The target is the HTH-type transcriptional repressor NsrR from Anaerohalosphaera lusitana.

Target sequence: MTVSKTEMVILRELQVEIIRRNTDYALRAMIFLANEGRSVPARDIAELCGMPYQITAKLLQKLHKTGLVSSKMGPKGGFELSRGPEEIKVTEIVEVIQGPITVNKCTAGSEGCVRSGSCGLCRKLRELQRDVDGFLDGVSLLDFTIERAERAAK

Starting binder: YPPDEFQEAAINILQLLDFIIILARSAKNSGKKAAKLLRILDIAYDILESIAKDIKKARKRKKSKKSDKKKKKKSKKK

Predicted starting complex, target first:
């Protein structure tokens, strides 16, 4: 059984964003840094990622406070990853900016679904949440680095 | 369940699928991720189908109530 195209269009028009704009910006910055492998000034990160400077600088400070990036001072200064890209999961970045990714209130821990327990929909939503968590747990910044053609050429 | 709660769940699922699909397409190693993605899509479509049917029923009820209210107004005028 499949949901019709019309039903999908109607559902999508209801405008709720599970991934906030600032989270998207933070992910772009972190993926960029994973590919650069060096310290980059906030202004350059903003320009090369196509993001407003003031928002970018704010997000980089937040990522620094939580230990996901390191900062250097001076003319070669800027921001870089604090750990290797393989050690930083996408979910860590999302949680810093907006909190955990949840499918619905029913899947949001102890305060869960008020209509709980016997609800078949809530059980399916929890199943979906578990599978989503399992997928995201396997995604790190390394997965977004440029294939190392230099290594393959060697 | 109330239509509002179902609509919120459906929106979240659709946006989450978009995010997961972007991640799966952007990531270098797609073999295991593709299998997990397919399972996620399967579960999500079952849920969305159920929610869409409930939204359709709620919309039919609203139309019926509006028609009954119009009938009531007409009989009161006489």
């Amino acid at each position: 059984m499949t949901v019709s195209k019309t039903e999908m269009v109607i559902l999508r028009e209801l405008q709720v964003e599970i991934i906030r704009r600032n989270t998207d910006y933070a992910l772009r910055a972190m993926i960029f840094l994973a590919n650069e492998g060096r310290s980059v000034p906030a202004r350059d990160i903003a320009e090369l990622c196509g993001m407003p400077y003031q928002i970018t600088a704010k997000l980089l400070q937040k990522l620094h406070k939580t230990g996901l990036v390191s900062s250097k001072m001076g003319p070669k200064g800027g921001f870089e990853l604090s750990r290797g890209p393989e050690e930083i999961k996408v979910t860590e970045i999302v949680e810093v900016i907006q909190g955990p990714i949840t499918v619905n209130k029913c899947t949001a821990g102890s305060e869960g679904c008020v209509r709980s327990g016997s609800c078949g929909l809530c059980r399916k939503l929890r199943e979906l949440q578990r599978d989503v968590d399992g997928f995201l747990d396997g995604v790190s910044l390394l997965d977004f680095t440029i294939e190392r053609a230099e290594r393959a050429a060697k | 369940y109330p239509p509002d709660e179902f609509q919120e769940a459906a929106i979240n699922i659709l946006q989450l699928l978009d995010f997961i699909i972007i991640l799966a397409r952007s990531a270098k190693n797609s073999g295991k991720k593709a299998a997990k993605l397919l399972r996620i899509l399967d579960i999500a479509y079952d849920i969305l189908e159920s929610i869409a049917k409930d939204i359709k029923k709620a919309r039919k009820r609203k139309k019926s109530k509006k028609s009954d209210k119009k009938k009531k107004k007409k009989s009161k005028k006489k």

All structures here, and all gains, losses and ties in binding, are computed estimates rather than measurements.

## Mutant 1: D18P, L48N

With D18P and L48N, the mutant is a far poorer predicted binder than the template, the best design so far (here the starting one). Neither binder residue makes steady target contact, yet the mutant cannot be placed reliably. The cause may be the fold: proline disrupts the first helix, and asparagine removes a hydrophobic side chain from the second.

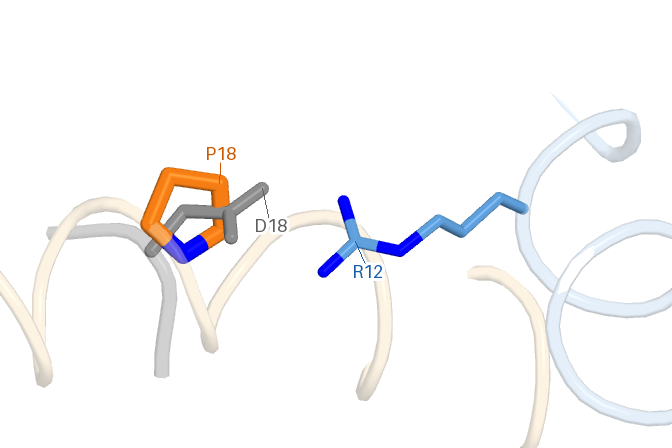
D18P, overlaid on the template's pose near target Arg12, with the old side chain gray, the new one orange and the target blue. Dashes in these pictures mark polar contacts in a single prediction; only those that persist from model to model count as bonds in the text.

## Mutant 2: I20T, I40A, I47A

Together, I20T, I40A and I47A are predicted to be strongly deleterious. In the template, Ile20 and Ile40 cover target Val132 and Phe135, while Ile47 rests against target Lys124, Leu125 and Leu128. Smaller side chains probably leave this largely hydrophobic helix face poorly covered, and no dependable complex emerges.

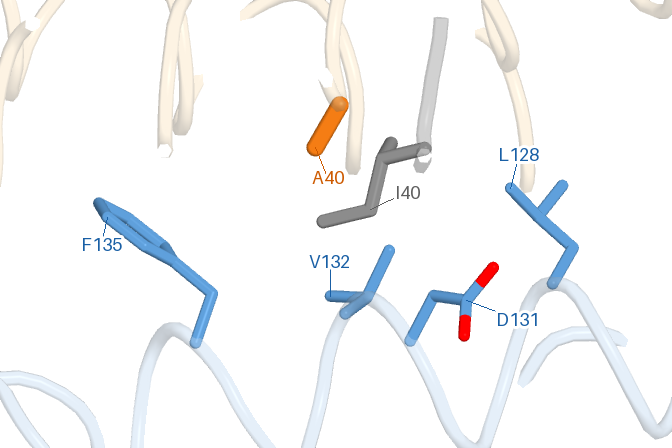
I40A beside target Leu128, Asp131, Val132 and Phe135.

## Mutant 3: E8S, L16Y

E8S with L16Y gives a much poorer predicted binder, with no trustworthy binding mode. Binder Glu8 only grazes target Lys105, whereas Leu16 sits against target Ile18 and Val132. Tyrosine's large, polar-tipped ring may not fit there, although the two changes cannot be separated.

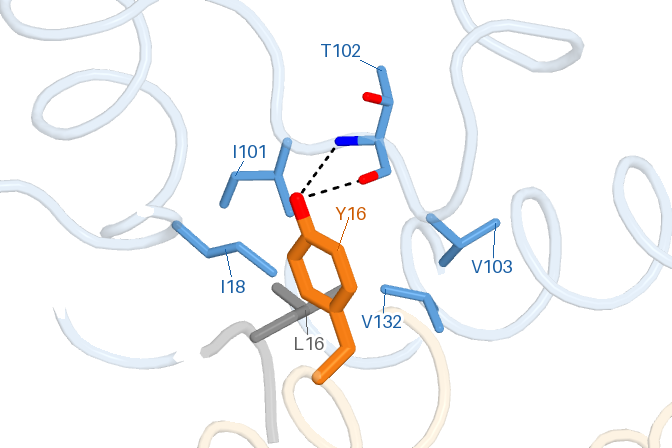
L16Y among target Ile18, Ile101, Val103 and Val132.

## Mutant 4: E8D, F19L

The pair E8D and F19L is predicted to be highly deleterious. Binder Glu8 is peripheral, but Phe19 reaches target Ile19 and Leu27. Leucine remains hydrophobic yet may be too small to replace the ring. The mutant's placement is too uncertain to check this.

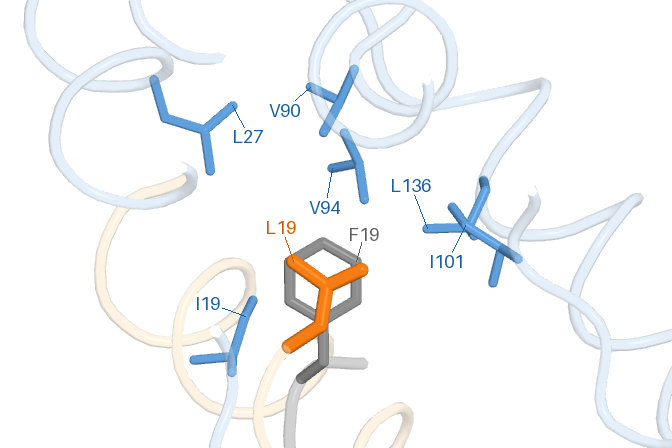
F19L with target Ile19, Leu27, Val90 and Leu136.

## Mutant 5: Q15V, S26V, A52Y

Combining Q15V, S26V and A52Y makes a far poorer predicted binder that finds no reliable position. The template's Gln15 hydrogen-bonds to the backbone of target Val16, Glu17 and Ile18, which a valine side chain cannot do. Crowding where binder Ser26 meets target Phe144 might also contribute. Binder Ala52 has no steady target partner.

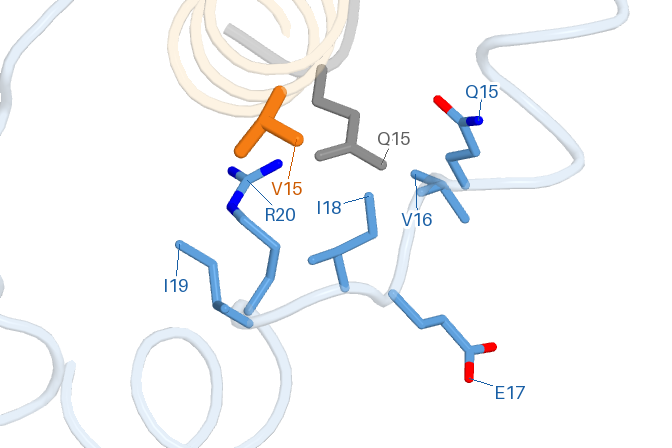
Q15V along the target loop from Gln15 to Arg20.

## Mutant 6: L14D, I47L

L14D plus I47L is predicted to be severely deleterious. The contacts do not explain it: binder position 14 has no steady partner before or after, and Leu47 meets target Lys124, Leu125 and Leu128 just as isoleucine does. A charge replacing Leu14 could destabilize the binder itself.

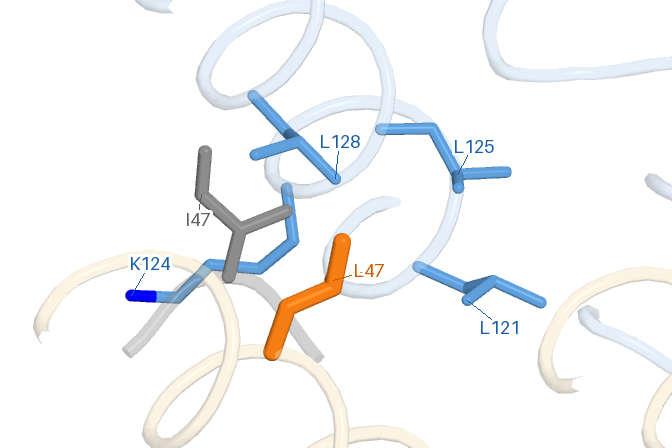
I47L by target Lys124, Leu125 and Leu128, with the old binder overlaid on the new pose.

## Mutant 7: L16M, F19T

The mutant carrying L16M and F19T is a much poorer predicted binder, and its docking is unresolved. Threonine is small and polar, a poor substitute for the ring that contacts target Ile19 and Leu27. Flexible methionine may also fit less snugly than leucine against target Ile18 and Val132.

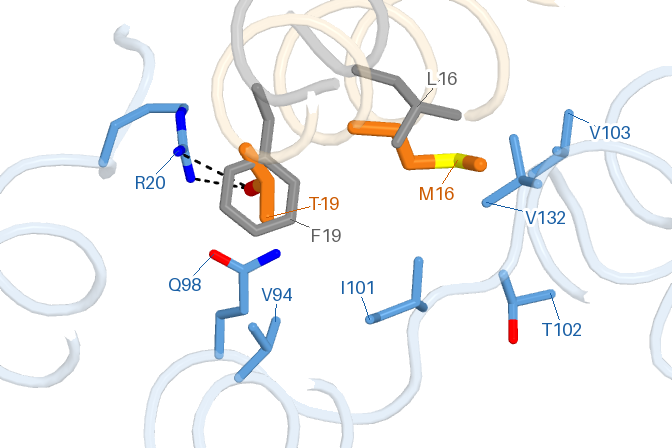
L16M and F19T near target Val94, Ile101, Val103 and Val132.

## Mutant 8: A24I, K33Q

A24I and K33Q are jointly predicted to be deleterious. Binder Ile24 engages target Phe135, which alanine only brushes. Binder Gln33 still touches that ring, but gives up lysine's contact with target Val139 and salt bridge to Asp143. Binder Tyr1 also leaves target Arg115. These losses seem to outweigh the added packing.

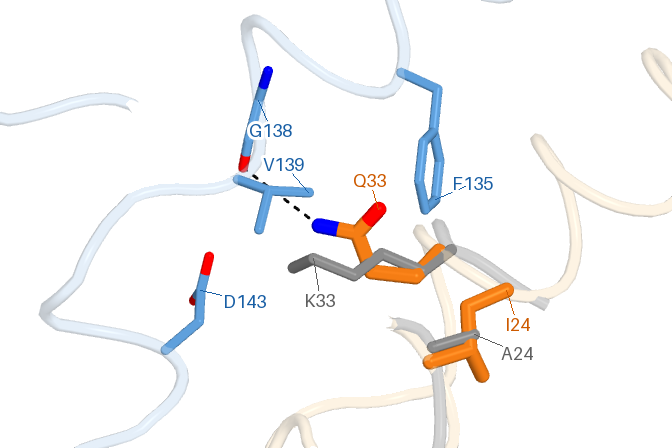
K33Q and A24I around target Phe135, Val139 and Asp143.

## Mutant 9: E5D, K28D

A poorer predicted binder results from E5D and K28D. The shorter binder Asp5 loses the salt bridge to target Arg115. In the binder's loop, Asp28 touches target Arg148, but the backbone-to-backbone hydrogen bond with target Asp143 disappears, perhaps because the like charges repel.

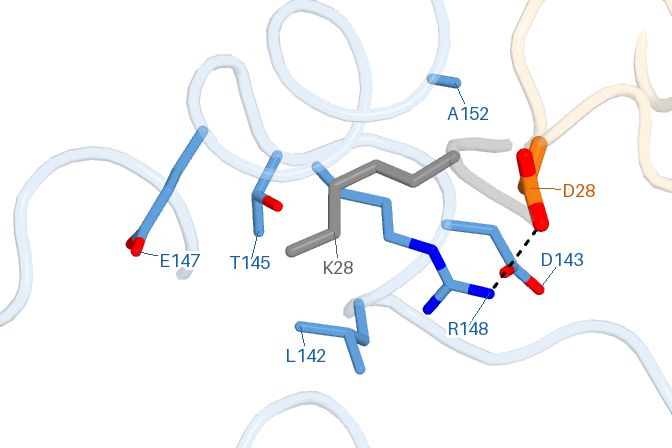
K28D near target Asp143, Thr145 and Arg148.

## Mutant 10: S26M, K53A

Introducing S26M and K53A is predicted to be very deleterious. Binder Met26 contacts target Phe144 as serine does, and position 53 has no steady partner either way, so the contacts offer no explanation. Methionine may simply be too bulky at this end of the first helix.

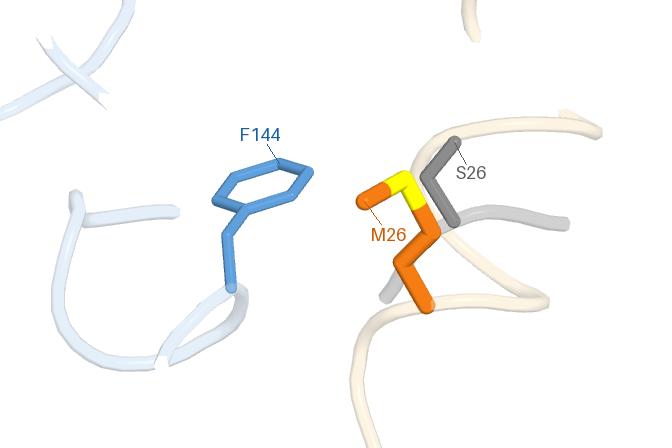
S26M next to target Phe144.

## Mutant 11: Y1P, S26G

Y1P with S26G is predicted to be neutral, and the template stays. Binder Pro1 keeps the contact with target Arg115, and Phe6 picks up target Ser118. Binder Gly26 only skims target Asp143 and Phe144, suggesting that close side-chain contact from this position is dispensable.

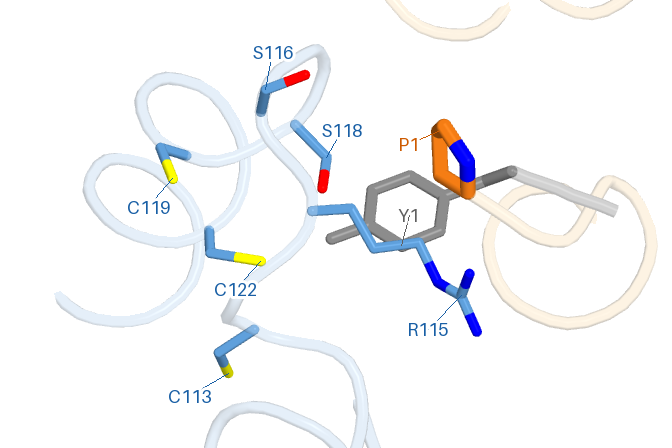
Y1P near target Cys113, Arg115 and Ser118.

## Mutant 12: L14I, R59K

The changes L14I and R59K leave predicted binding about level and are not kept. Neither binder position steadily contacts the target, though the binder shifts and its Phe19 loses target Leu27. Unlike aspartate, isoleucine preserves the hydrophobic character of position 14, which may be why it is tolerated.

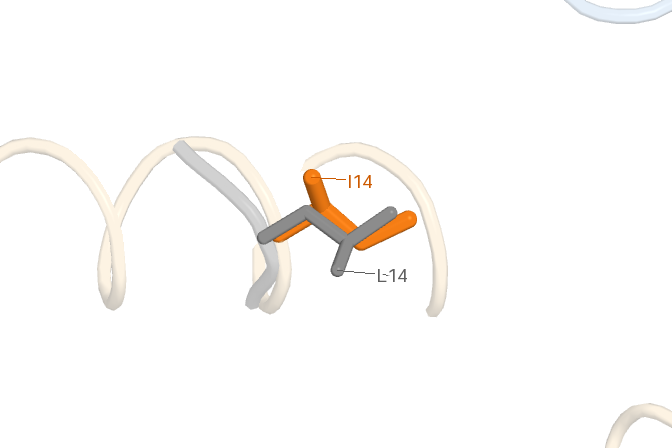
L14I, with the old binder overlaid on the new pose and no target residue close enough to draw.

## Mutant 13: S26I, K56F

S26I and K56F yield a far poorer predicted binder. Binder Ile26 still meets target Phe144, and Phe56 finds no steady partner. Binder Phe19 gains target Leu136, but Tyr1, Lys36 and Arg39 lose interactions with target Arg115, Gly134 and Asp131, respectively. Extra bulk at position 26 may disturb how the helices sit.

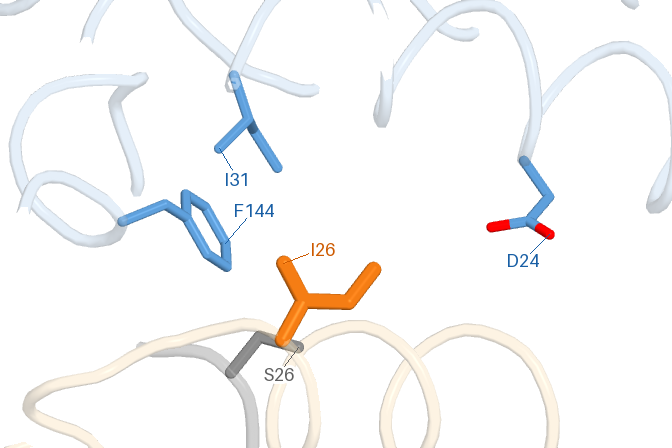
S26I with target Asp24, Ile31 and Phe144.

## Mutant 14: P2Y, L14M, S26F

Taken together, P2Y, L14M and S26F are predicted to be strongly deleterious, leaving no credible binding mode. Binder Pro2 normally lies against target Arg115, and Leu14 has no steady partner. Phenylalanine again enlarges position 26 beside target Phe144, which fits the idea of crowding without isolating it.

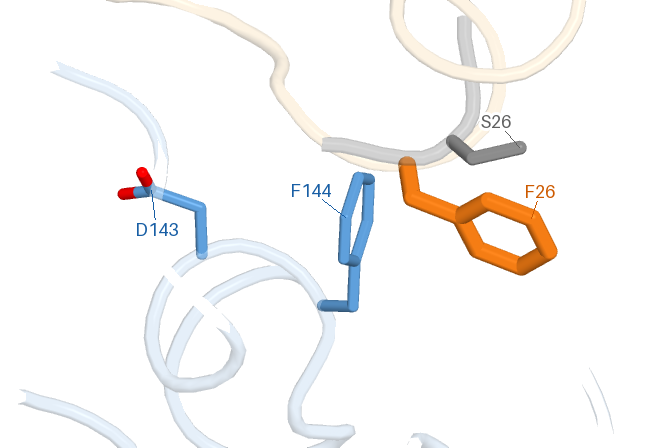
S26F by target Asp143 and Phe144.

## Mutant 15: I11R, Q15N, K28L

With I11R, Q15N and K28L, the mutant is a poorer predicted binder. Binder Arg11 keeps target Leu14 and trades Val16 for Gln15. Binder Asn15, apparently too short, makes none of glutamine's backbone hydrogen bonds, and Leu28 loses the bond to target Asp143. Binder Ala9 gains target Leu125, while Lys33 loses target Val139. The missing hydrogen bonds are a plausible cause.

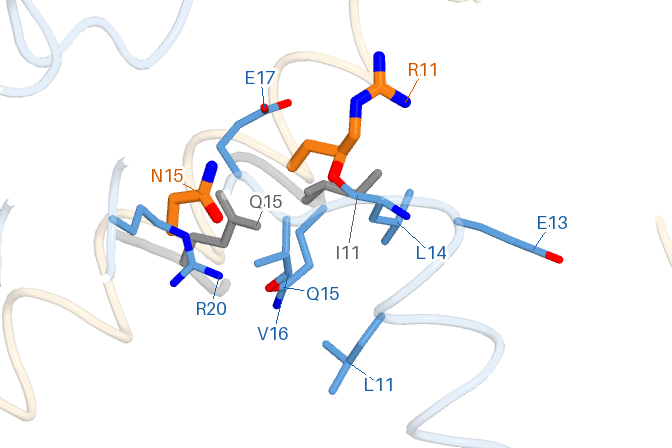
Q15N and I11R beside target Leu14, Gln15, Val16 and Glu17.

## Mutant 16: A27S, K33F

A27S together with K33F is predicted to be beneficial, and this mutant becomes the template. Binder Ser27 retains contact with target Asp143. Binder Phe33 lies against target Phe135, Val139 and Asp143, an aromatic ring on a mostly hydrophobic patch.

The old salt bridge goes, but binder Lys32 now pairs with Asp143, and Lys28 adds a hydrogen bond to the backbone of target Leu142. Binder Ala44 loses target Leu128. Unlike the glutamine mutant, this one keeps Val139 covered and Asp143 paired, which may explain the difference.

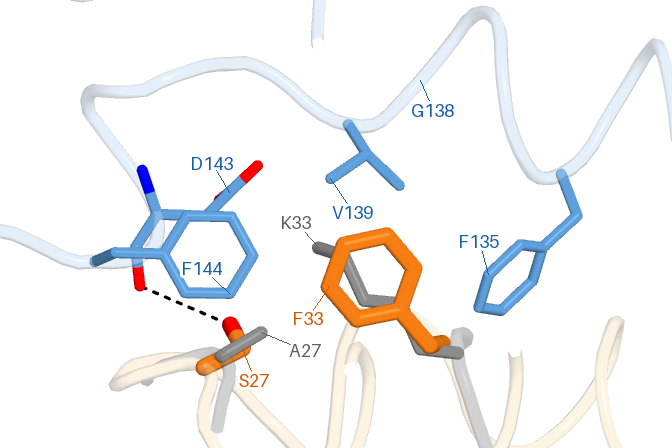
K33F and A27S with target Phe135, Val139, Asp143 and Phe144.

## Mutant 17: F6H, D46G, E49R

Against the new template, F6H, D46G and E49R are predicted to be neutral and are not carried forward. Binder His6 preserves the contact with target Leu121. Binder Gly46 drops a faint contact with target Lys124, and Arg49 gains one with target Glu7. Binder Ala9, Ala44 and Leu48 pick up target Leu125, Leu128 and Leu11, respectively, so added contacts need not mean improvement.

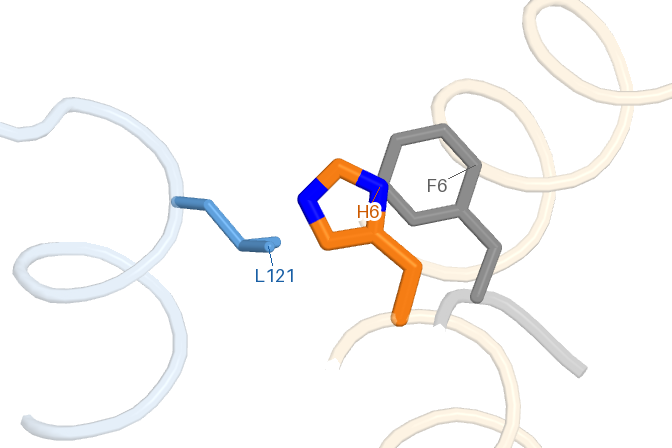
F6H at target Leu121, with the old binder overlaid on the new pose.

## Mutant 18: L23F, E49K

L23F and E49K produce a much poorer predicted binder. Binder Phe23 adds target Val139 to leucine's partners, Phe135 and Phe144, while Lys49 just grazes target Thr2 and Glu7. The binder shifts: its Ile20 loses target Val132 and Phe135, and its Asn12 switches backbone partners from target Val103 to Thr102. Gains include a salt bridge from binder Glu8 to target Lys105. Since the mutant with Arg49 is neutral, the larger ring wedging Ile20 away is the likelier cause.

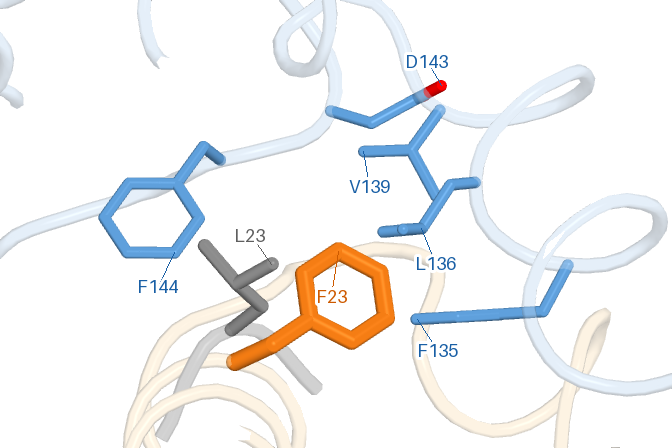
L23F among target Phe135, Val139 and Phe144.

## Mutant 19: A9T, L16I, I20M

The combination of A9T, L16I and I20M is a better predicted binder and becomes the template. Where alanine only brushes target Asn104, binder Thr9 hydrogen-bonds to it and touches target Leu125. Binder Ile16 keeps target Ile18 and Val132 and adds Ile101 and Val103. Its branched shape may suit this pocket better than tyrosine or methionine.

Binder Met20 still covers target Val132 and Phe135, while Phe19 gains target Leu136 and Leu23 gains target Val90. Closer hydrophobic packing appears to outweigh the lost salt bridge between binder Arg39 and target Asp131, though no single change can take the credit.

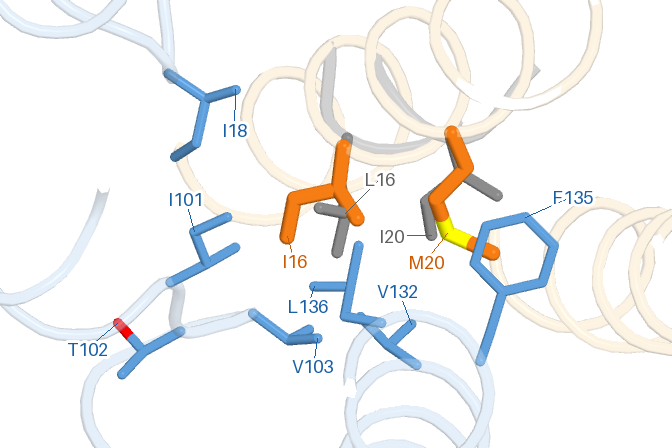
L16I and I20M with target Ile18, Ile101, Val103, Val132 and Phe135.

## What the predictions favor

Mutant 19 is the best design overall. It carries A9T, L16I, I20M, A27S and K33F, has a confidently modelled interface, and is a better predicted binder than the starting design.

Final binder: YPPDEFQETAINILQILDFMIILARSSKNSGKFAAKLLRILDIAYDILESIAKDIKKARKRKKSKKSDKKKKKKSKKK

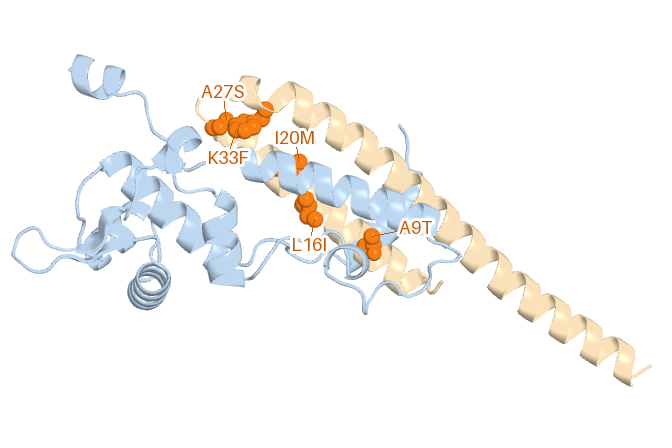
The final complex, with the target pale blue, the binder pale orange and the changed side chains as orange spheres.

The predictions favor a well-fitted hydrophobic core: isoleucine at binder position 16 against target Ile18, Ile101, Val103 and Val132, and phenylalanine at 19 against target Ile19, Leu27 and Leu136. Binder Met20, Phe33 and Ile40 surround target Phe135, while Ile13 and Ile47 cover target Leu128.

Around that core, they favor polar groups that reach their partners: binder Thr9 to target Asn104, Asn12 and Gln15 to target loop backbones, and Lys28 and Lys32 to the region of target Asp143.

They disfavor shrinking binder positions 15, 19, 20, 40 and 47, enlarging 23 or 26, placing tyrosine at 16, replacing Lys28, and introducing proline at 18 or aspartate at 14. Because every mutant combines changes, each of these preferences remains an inference.